Target, holo-[acyl-carrier-protein] synthase from Erysipelothrix: MEHLNLQFQIKPGTDIVYMPRFIDKVDDARWITKILTPKEQTLFYRLQSPKRRLEFICGRFAAKEAYSKAKGVGIGEIDFLDVEILADDLGKPVSECMNVSISHDQDYALAMVIVYENI

Starting nanobody, numbered sequentially: EVQLQASGGGFVQPGGSLRLSCAASGAVSNTVKMGWFRQAPGKEREFVSAISPLANPRHYYADSVKGRFTISRDNSKNTVYLQMNSLRAEDTATYYCAWELRDPSGRNKIYWGQGTQVTVSS

A model of the two together, with the target as the first chain:
């Protein structure tokens, strides 16, 4: 009974990325390895078109920035490689770190994340 | 419920070494991050080191301990270690392990161990 905690904080984070800023980096393996985990890189390199690759990495970039904003103070610093965002059978982004949604429209990628923390 | 057992503290002379251990019991799937903090008398708890749970983990260190402390883990034992070398008097503190989990309902929580005392003195 004393360990039951029904209270929690809902911590949202958002980020938006102007994807053309990264057109010259989407083929740079050094940059890709700073942003994407090995499993994410597997998904990334399966994509055939440069547009879809740009959308993928910009979406993950936005989601990882949004996570950092939502998390705030935690156990030490948060690096892009601390966060892994894969896909379910329908292609929806999923992560063990947070609830995440990613959208693209024209030149922009947007991510929203929700972190639930017990008080 | 997750419980953390920290051990390995003790008394050591300057320049000596200690290895701290933090064993987690209970359901530790969906670990987000693990780490160590310390608190000296009259001071606020401060970050020491952290390690990510991924297969190719990232290692993080406070500037005051870089090059002297090494964090590692053994997933088969659900245990995190802090190897502390070249210990100094200012490393004297109670060391707390921390384990952040995301439960099946999607809620994050940081679990703290009881702490283990490290005393560095001549």
């Amino acid at each position: 009974m004393e360990h039951l905690n029904l209270q929690f904080q809902i911590k949202p984070g958002t980020d938006i990325v102007y994807m053309p800023r990264f057109i010259d980096k989407v083929d740079d393996a050094r940059w890709i390895t700073k942003i994407l985990t090995p499993k994410e890189q597997t998904l990334f390199y399966r994509l055939q078109s440069p547009k879809r690759r740009l959308e993928f990495i910009c979406g993950r970039f936005a989601a990882k920035e949004a996570y950092s904003k939502a998390k705030g103070v935690g156990i030490g610093e948060i690096d892009f490689l601390d966060v892994e965002i894969l896909a379910d059978d329908l292609g929806k982004p999923v992560s063990e770190c947070m609830n995440v949604s990613i959208s693209h429209d024209q030149d922009y990628a947007l991510a929203m994340v929700i972190v639930y923390e017990n008080i | 419920e997750v419980q953390l057992q920290a051990s390995g503290g003790g008394f050591v002379q300057p320049g000596g070494s200690l290895r701290l251990s933090c064993a987690a019991s209970g359901a530790v799937s969906n670990t987000v991050k693990m780490g160590w903090f310390r608190q000296a008398p009259g001071k606020e708890r401060e970050f020491v080191s952290a390690i990510s749970p991924l297969a190719n983990p990232r290692h993080y260190y406070a500037d005051s301990v870089k090059g002297r402390f090494t964090i590692s883990r053994d997933n088969s034992k659900n245990t995190v270690y802090l190897q502390m070398n070249s210990l100094r008097a200012e490393d004297t503190a109670t060391y707390y392990c921390a384990w952040e989990l995301r439960d099946p309902s999607g809620r994050n929580k940081i679990y703290w161990g009881q702490g283990t005392q490290v005393t560095v003195s001549s």

All structures and outcomes here are model predictions, not experimental results.

Round 1. How does the binder, with serine in place of Arg102 and arginine in place of Gly106, compare with the template, meaning the best design so far?

Prediction: It probably underperforms, so the starting design remains the template. In CDR3, Arg102 lies against target Cys97 and Met98 and hydrogen-bonds to Asn99, while Gly106 grazes target Tyr116. The variant cannot be placed reliably, leaving its contacts unknown.

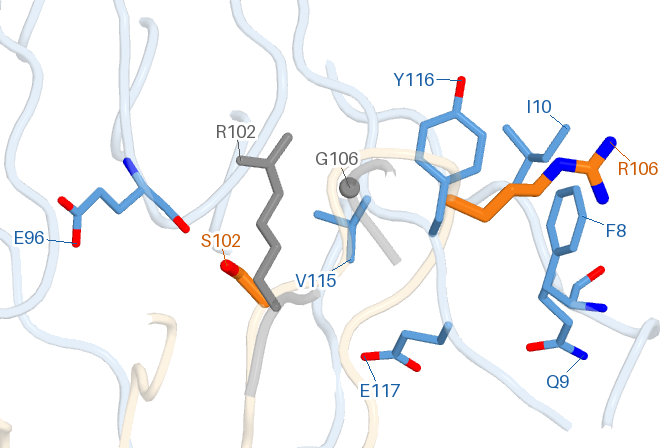
Ser102 and Arg106 overlaid on the template's pose near target Phe8 and Tyr116, with old side chains gray, new ones orange and target residues blue. Each close-up shows one of several predicted models, with close polar atoms joined by dashes; the description keeps to bonds found in a majority of the models.

Round 2. What is expected of arginine in place of Ser52 and phenylalanine in place of Arg102?

Prediction: Binding is likely impaired. Ser52 in CDR2 only brushes target Asp82, and phenylalanine cannot reproduce Arg102's hydrogen bond. With no dependable pose, either edit could be responsible.

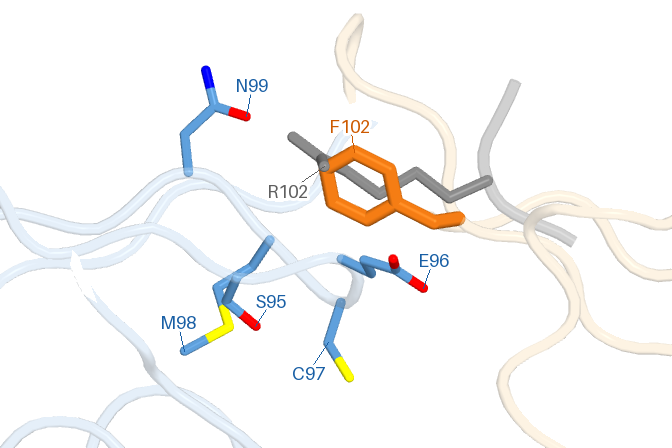
Phe102 overlaid on the template's pose near target Cys97, Met98 and Asn99.

Round 3. Does leucine in place of Pro53 make a better binder?

Prediction: No, probably a worse one. This CDR2 proline has no lasting contact with the target, so contacts do not explain why the pose becomes uncertain.

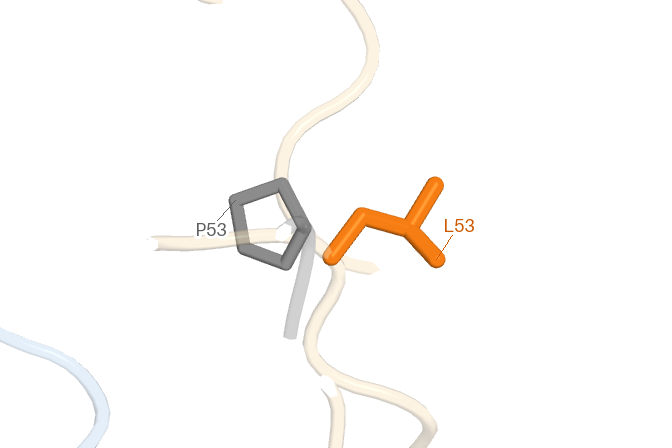
Leucine in place of Pro53, with no target residue close enough to draw.

Round 4. Are isoleucine in place of Leu54 and methionine in place of Gly106 together enhancing, neutral or detrimental?

Prediction: Detrimental to modelled affinity. Leu54 in CDR2 rests on target Asp82. Altered branching there or added bulk at 106 might spoil the fit, but no trustworthy pose shows which.

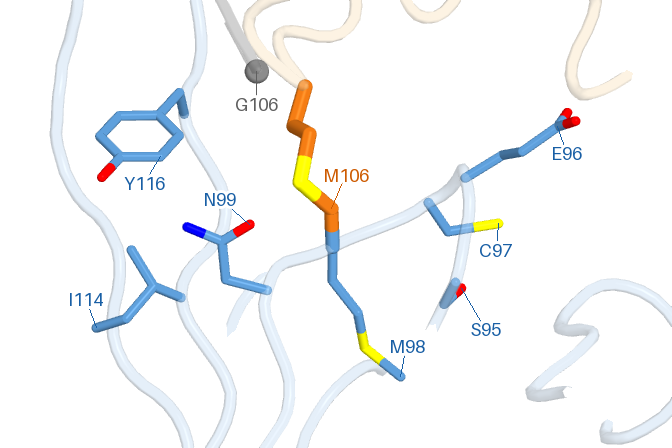
Met106 with target Glu96, Met98 and Tyr116.

Round 5. How does the binder fare with arginine in place of both Asn30 and Gly35, and glutamate in place of Ala50?

Prediction: It probably falls below the template. Asn30 in CDR1 skims target Glu96, while Gly35 in CDR1 and Ala50 in CDR2 skim target Ile75. Large charged groups may suit that hydrophobic residue poorly, though the variant's placement is unresolved.

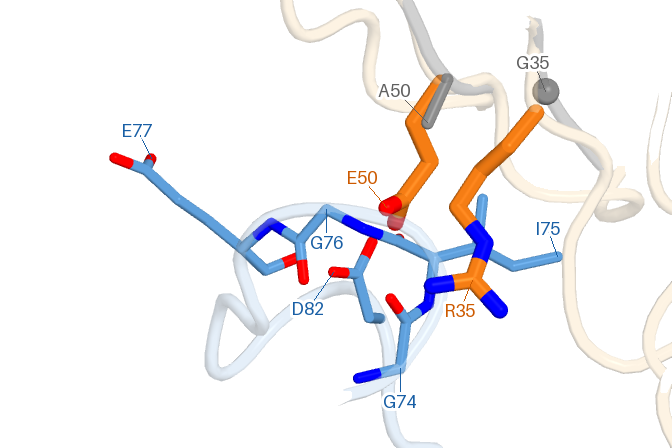
Glu50 and Arg35 overlaid on the template's pose near target Ile75 and Gly76.

Round 6. What outcome is expected from tyrosine in place of Arg58 and threonine in place of Glu100?

Prediction: Likely weaker binding. Arg58 in CDR2 forms a salt bridge with target Asp79, as Glu100 in CDR3 does with target Lys71. Neutral replacements can keep neither, which may be why no convincing pose emerges.

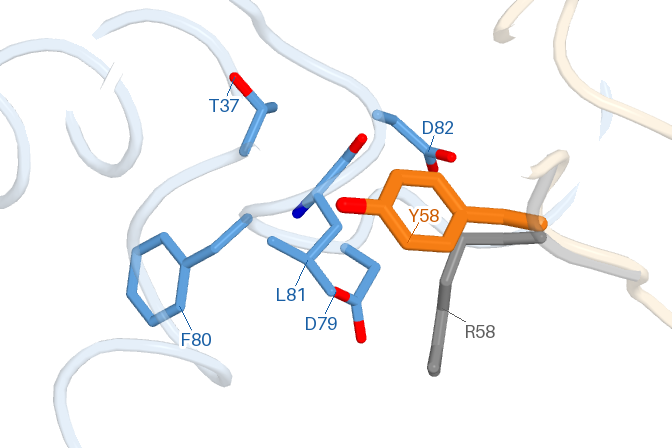
Tyr58 overlaid on the template's pose near target Asp79 and Leu81.

Round 7. Do phenylalanine in place of Ser52 and alanine in place of Arg58 improve the binder?

Prediction: No, it ranks lower. Alanine lacks the charge and reach to engage target Asp79 and Leu81, and phenylalanine may crowd target Asp82. The pose is too uncertain to confirm either idea.

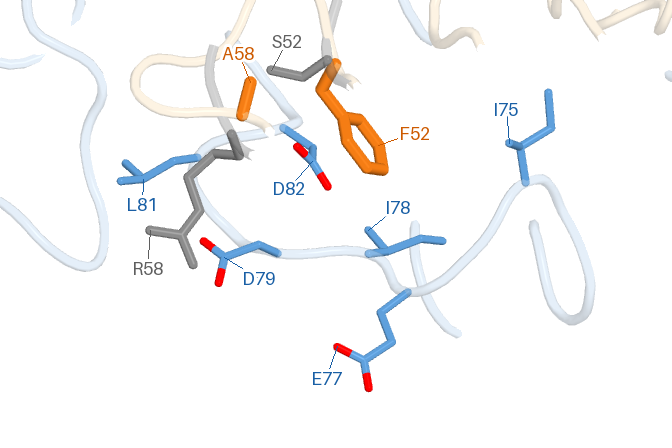
Phe52 and Ala58 overlaid on the template's pose near target Asp79, Leu81 and Asp82.

Round 8. Is combining asparagine in place of Lys33, glycine in place of Arg107 and leucine in place of Ile110 enhancing, neutral or detrimental?

Prediction: Detrimental. Lys33 in CDR1 pairs with target Asp82 and bonds to the Glu77 backbone. In CDR3, Arg107 leans on target Phe8 and Tyr116, and Ile110 on target Ile75. Disturbing any of these could account for the variant's unsettled pose.

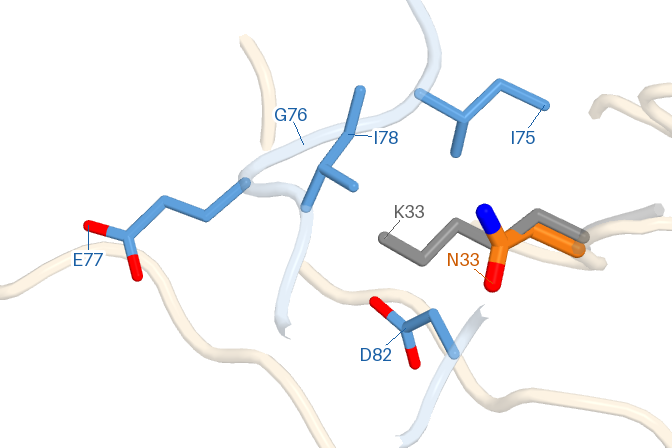
Asn33 overlaid on the template's pose near target Ile75, Glu77 and Asp82.

Round 9. How does glycine in place of Glu100 affect the binder?

Prediction: It probably underperforms the template. No reliable pose results. Losing the salt bridge to target Lys71 and the packing on Ile75 plausibly outweighs any relief from repulsion by target Glu117.

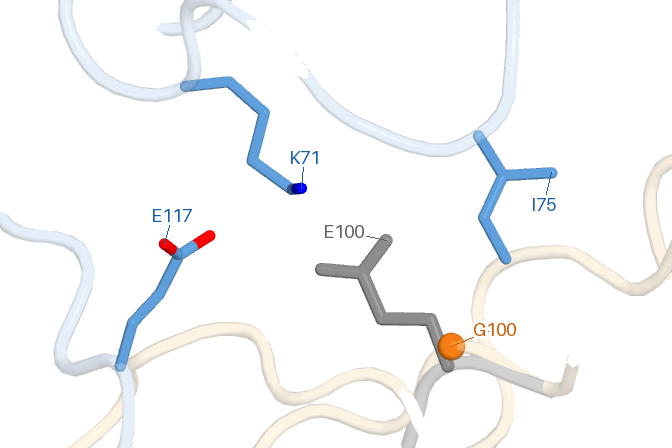
Gly100 overlaid on the template's pose near target Lys71, Ile75 and Glu117.

Round 10. What is expected of isoleucine in place of Arg107, tyrosine in place of Asn108 and arginine in place of Lys109?

Prediction: Binding is likely improved, and all three CDR3 edits enter the template. Ile107 keeps target Phe8 and Tyr116 as neighbours and adds Glu117 and Asn118. Tyr108 retains the backbone pairing with target Tyr116 and Asn118, reaches Lys71 and Val115, and hydrogen-bonds to Tyr67 and the Cys97 backbone. Arg109 meets target Asn118 as lysine does. The broader contact probably helps, though this round isolates no single edit.

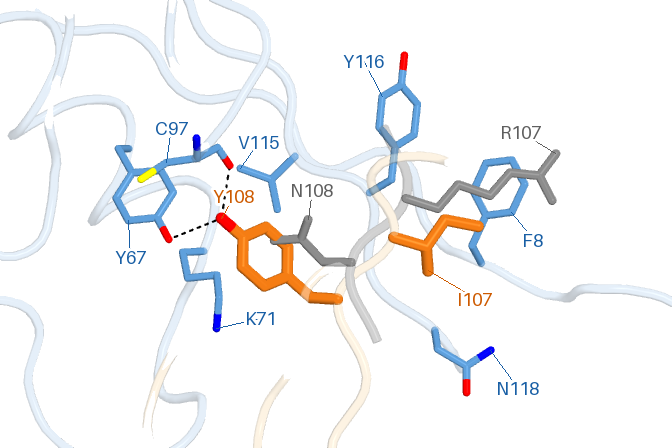
Tyr108 and Ile107 with target Phe8, Tyr67, Cys97 and Tyr116.

Round 11. Do methionine in place of Arg58 and histidine in place of Gly106 make a better binder?

Prediction: No, likely a poorer one. Met58 still touches target Asp79 but gives up the salt bridge and the Leu81 contact, while His106 merely grazes target Glu96 and Tyr116. A new salt bridge from Arg102 to target Glu96 apparently fails to compensate.

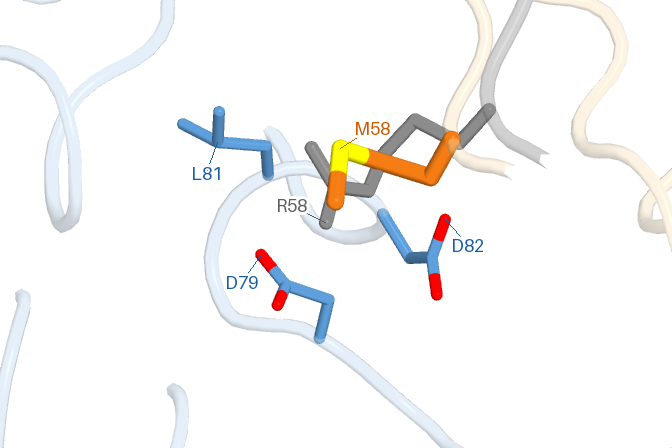
Met58 with target Asp79, Leu81 and Asp82.

Round 12. Is aspartate in place of Arg58 enhancing, neutral or detrimental?

Prediction: Strongly detrimental to computed affinity. A negative charge replaces a positive one near target Asp79 and Asp82, presumably turning attraction into repulsion, and no credible pose remains.

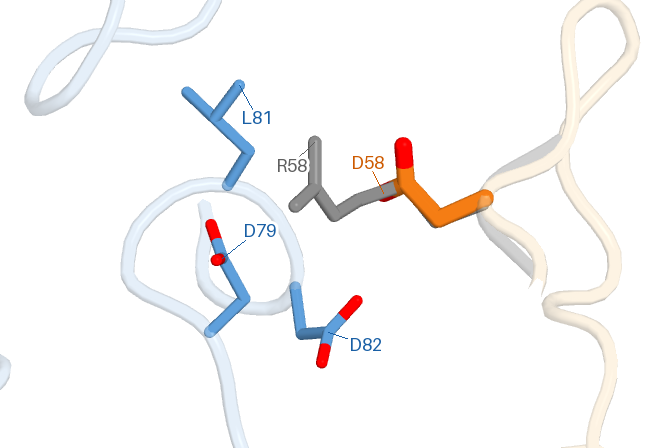
Asp58 overlaid on the template's pose near target Asp79, Leu81 and Asp82.

Round 13. How does the binder fare with glutamate in place of Pro57 and leucine in place of Ser105?

Prediction: It probably outperforms the template, and both edits are kept. Position 57 in CDR2 has no stable contact before or after, while Leu105 in CDR3 gains a light touch on target Leu6. The benefit may be indirect, since Ser52 now hydrogen-bonds to target Asp82, and Arg109 to the backbone of target Asn5.

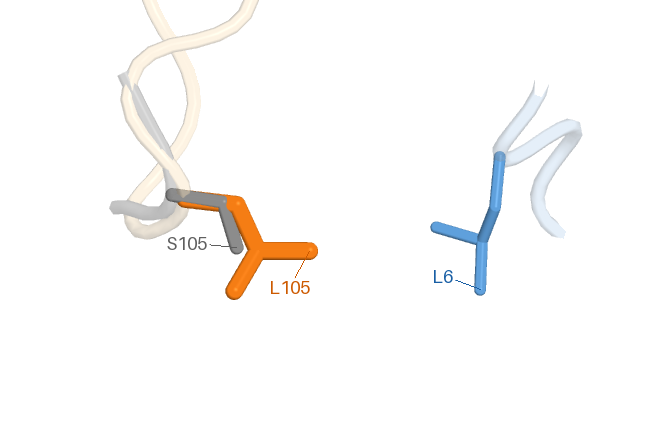
Leu105 with target Leu6.

Round 14. What outcome is expected from tyrosine in place of both Arg102 and Ile107?

Prediction: Likely impaired binding. Tyr102 leaves target Glu96 and bonds to Tyr67 and the Cys97 backbone, while binder Tyr108 loses those same bonds, suggesting competition for partners. Tyr107 also lacks isoleucine's contact with target Glu117, so either edit may contribute.

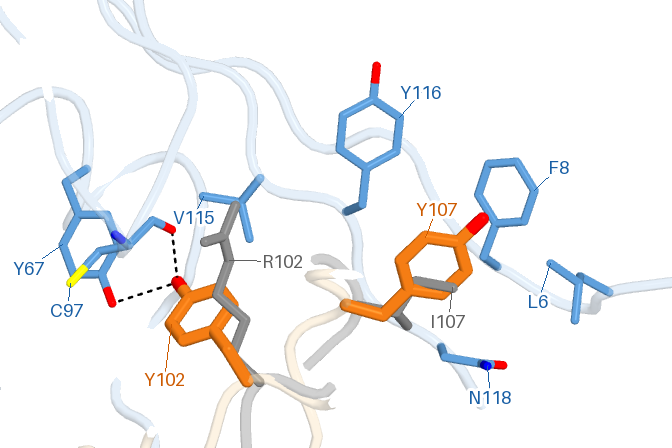
Tyr102 and Tyr107 with target Phe8, Tyr67, Cys97 and Tyr116.

Round 15. Do arginine in place of Ile107 and tyrosine in place of Arg109 improve the binder?

Prediction: No, it is expected to be worse. Arg107 keeps target Phe8 but loses Tyr116, Glu117 and Asn118. Tyr109 keeps target Asn118 and gains Phe8, but drops Leu4 and the bond to Asn5. Either set of losses could matter.

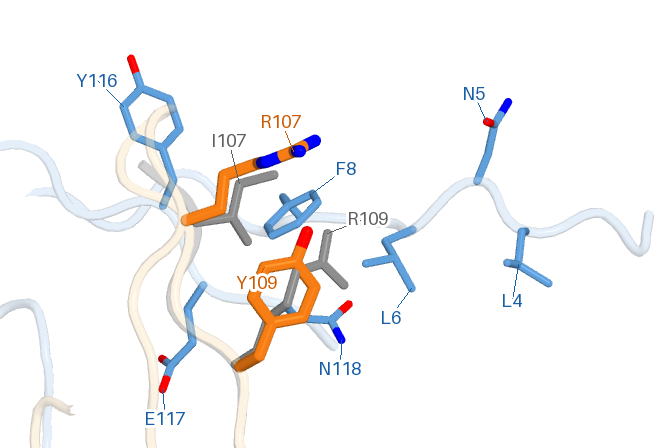
Arg107 and Tyr109 with target Asn5, Phe8, Tyr116 and Asn118.

Round 16. Is valine in place of Gly106 enhancing, neutral or detrimental?

Prediction: Detrimental, by a wide margin. Where glycine grazes target Tyr116, valine presses on Met98. Meanwhile Tyr108 loses its packing against target Cys97, and Arg109 its bond to target Asn5. Glycine may permit a loop shape that larger residues resist.

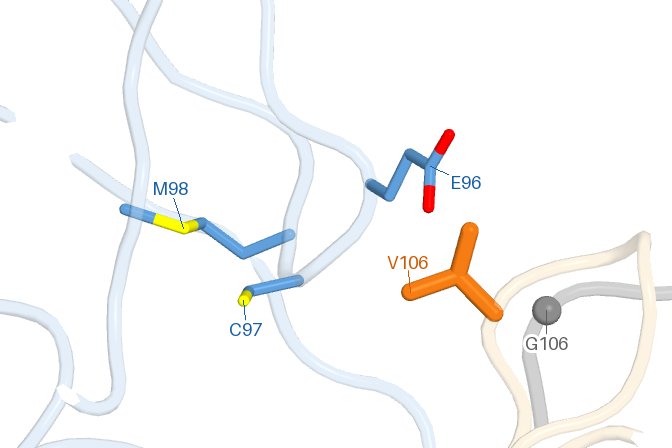
Val106 with target Glu96, Cys97 and Met98.

Round 17. How does valine in place of Pro53 affect the binder?

Prediction: It probably outperforms the template, and is carried forward. Like proline, valine makes no persistent target contact, but Leu54 now meets target Cys97 and Ala55 meets target Asp82. Lys33 trades its salt bridge with target Asp82 for a bond to the Ile75 backbone. CDR2 may resettle around compact valine in a way that leucine, tried on an earlier template, does not allow.

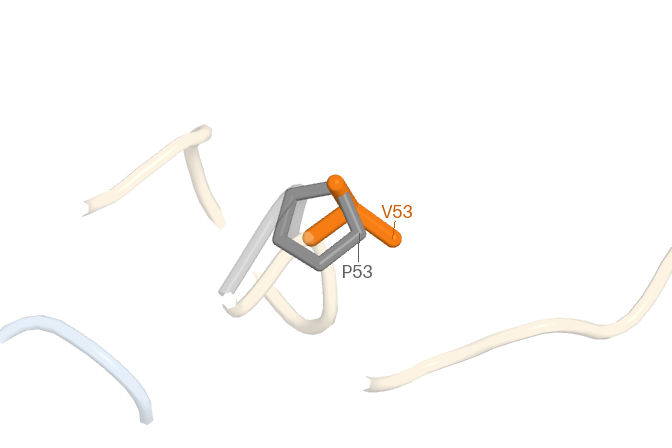
Valine in place of Pro53, with no target residue close enough to draw.

Round 18. What is expected of asparagine in place of Tyr108?

Prediction: Binding is likely impaired, so tyrosine stays. Backbone pairing with target Tyr116 and Asn118 survives, but the bonds to Tyr67 and Cys97 and the packing on Lys71 disappear. This lone reversal suggests that the tyrosine's ring and hydroxyl contribute in their own right.

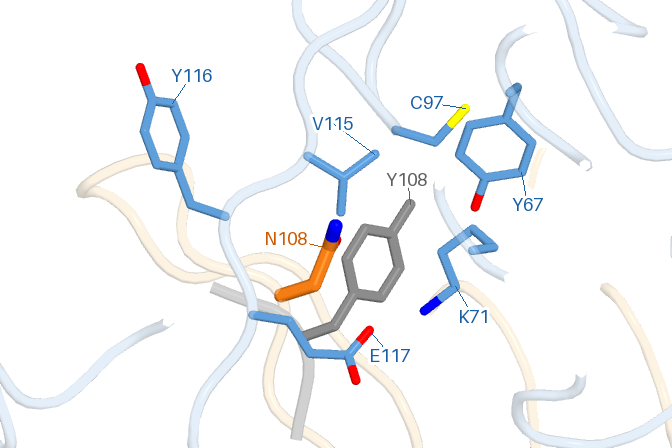
Asn108 with target Tyr67, Lys71, Cys97 and Val115.

The best design overall comes from round 17: EVQLQASGGGFVQPGGSLRLSCAASGAVSNTVKMGWFRQAPGKEREFVSAISVLANERHYYADSVKGRFTISRDNSKNTVYLQMNSLRAEDTATYYCAWELRDPLGIYRIYWGQGTQVTVSS

It carries Val53, Glu57, Leu105, Ile107, Tyr108 and Arg109. It is predicted to be far better than the start, with moderate confidence in its modelled interface.

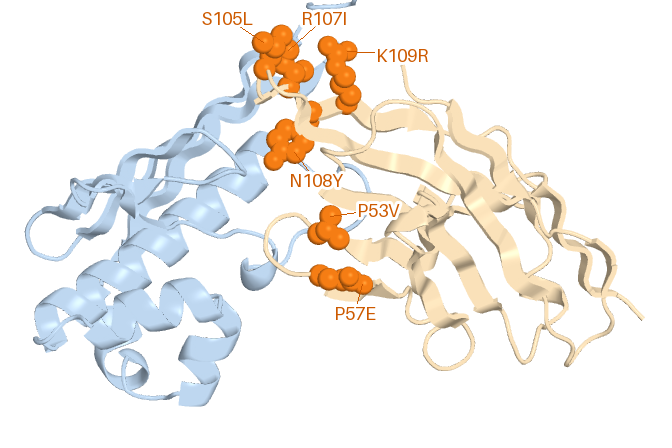
The final complex, with the target pale blue, the binder pale orange and side chains differing from the start as orange spheres.

For this target, the predictions favor complementary charges: arginine at binder position 58 facing target Asp79 and Asp82, and glutamate at 100 facing target Lys71. In CDR3 they favor tyrosine at 108, reaching target Tyr67 and Cys97 while its backbone pairs with Tyr116 and Asn118. Hydrophobic Ile107 against target Phe8 and Tyr116 is supported only by combined edits, as are Arg102, Arg109, Glu57 and Leu105. Valine at 53 appears to help indirectly.

The favored design also surrounds target Ile75 with binder Lys33, Phe37, Ala98 and Ile110, and offers target Asp82 hydrogen bonds from binder Ser52 and Tyr60. The predictions weigh most heavily against aspartate at 58 and valine at 106, where every replacement for glycine comes in a lower-ranked design. More tentatively, they discourage aromatic residues at 102 and large charged ones at 35 and 50.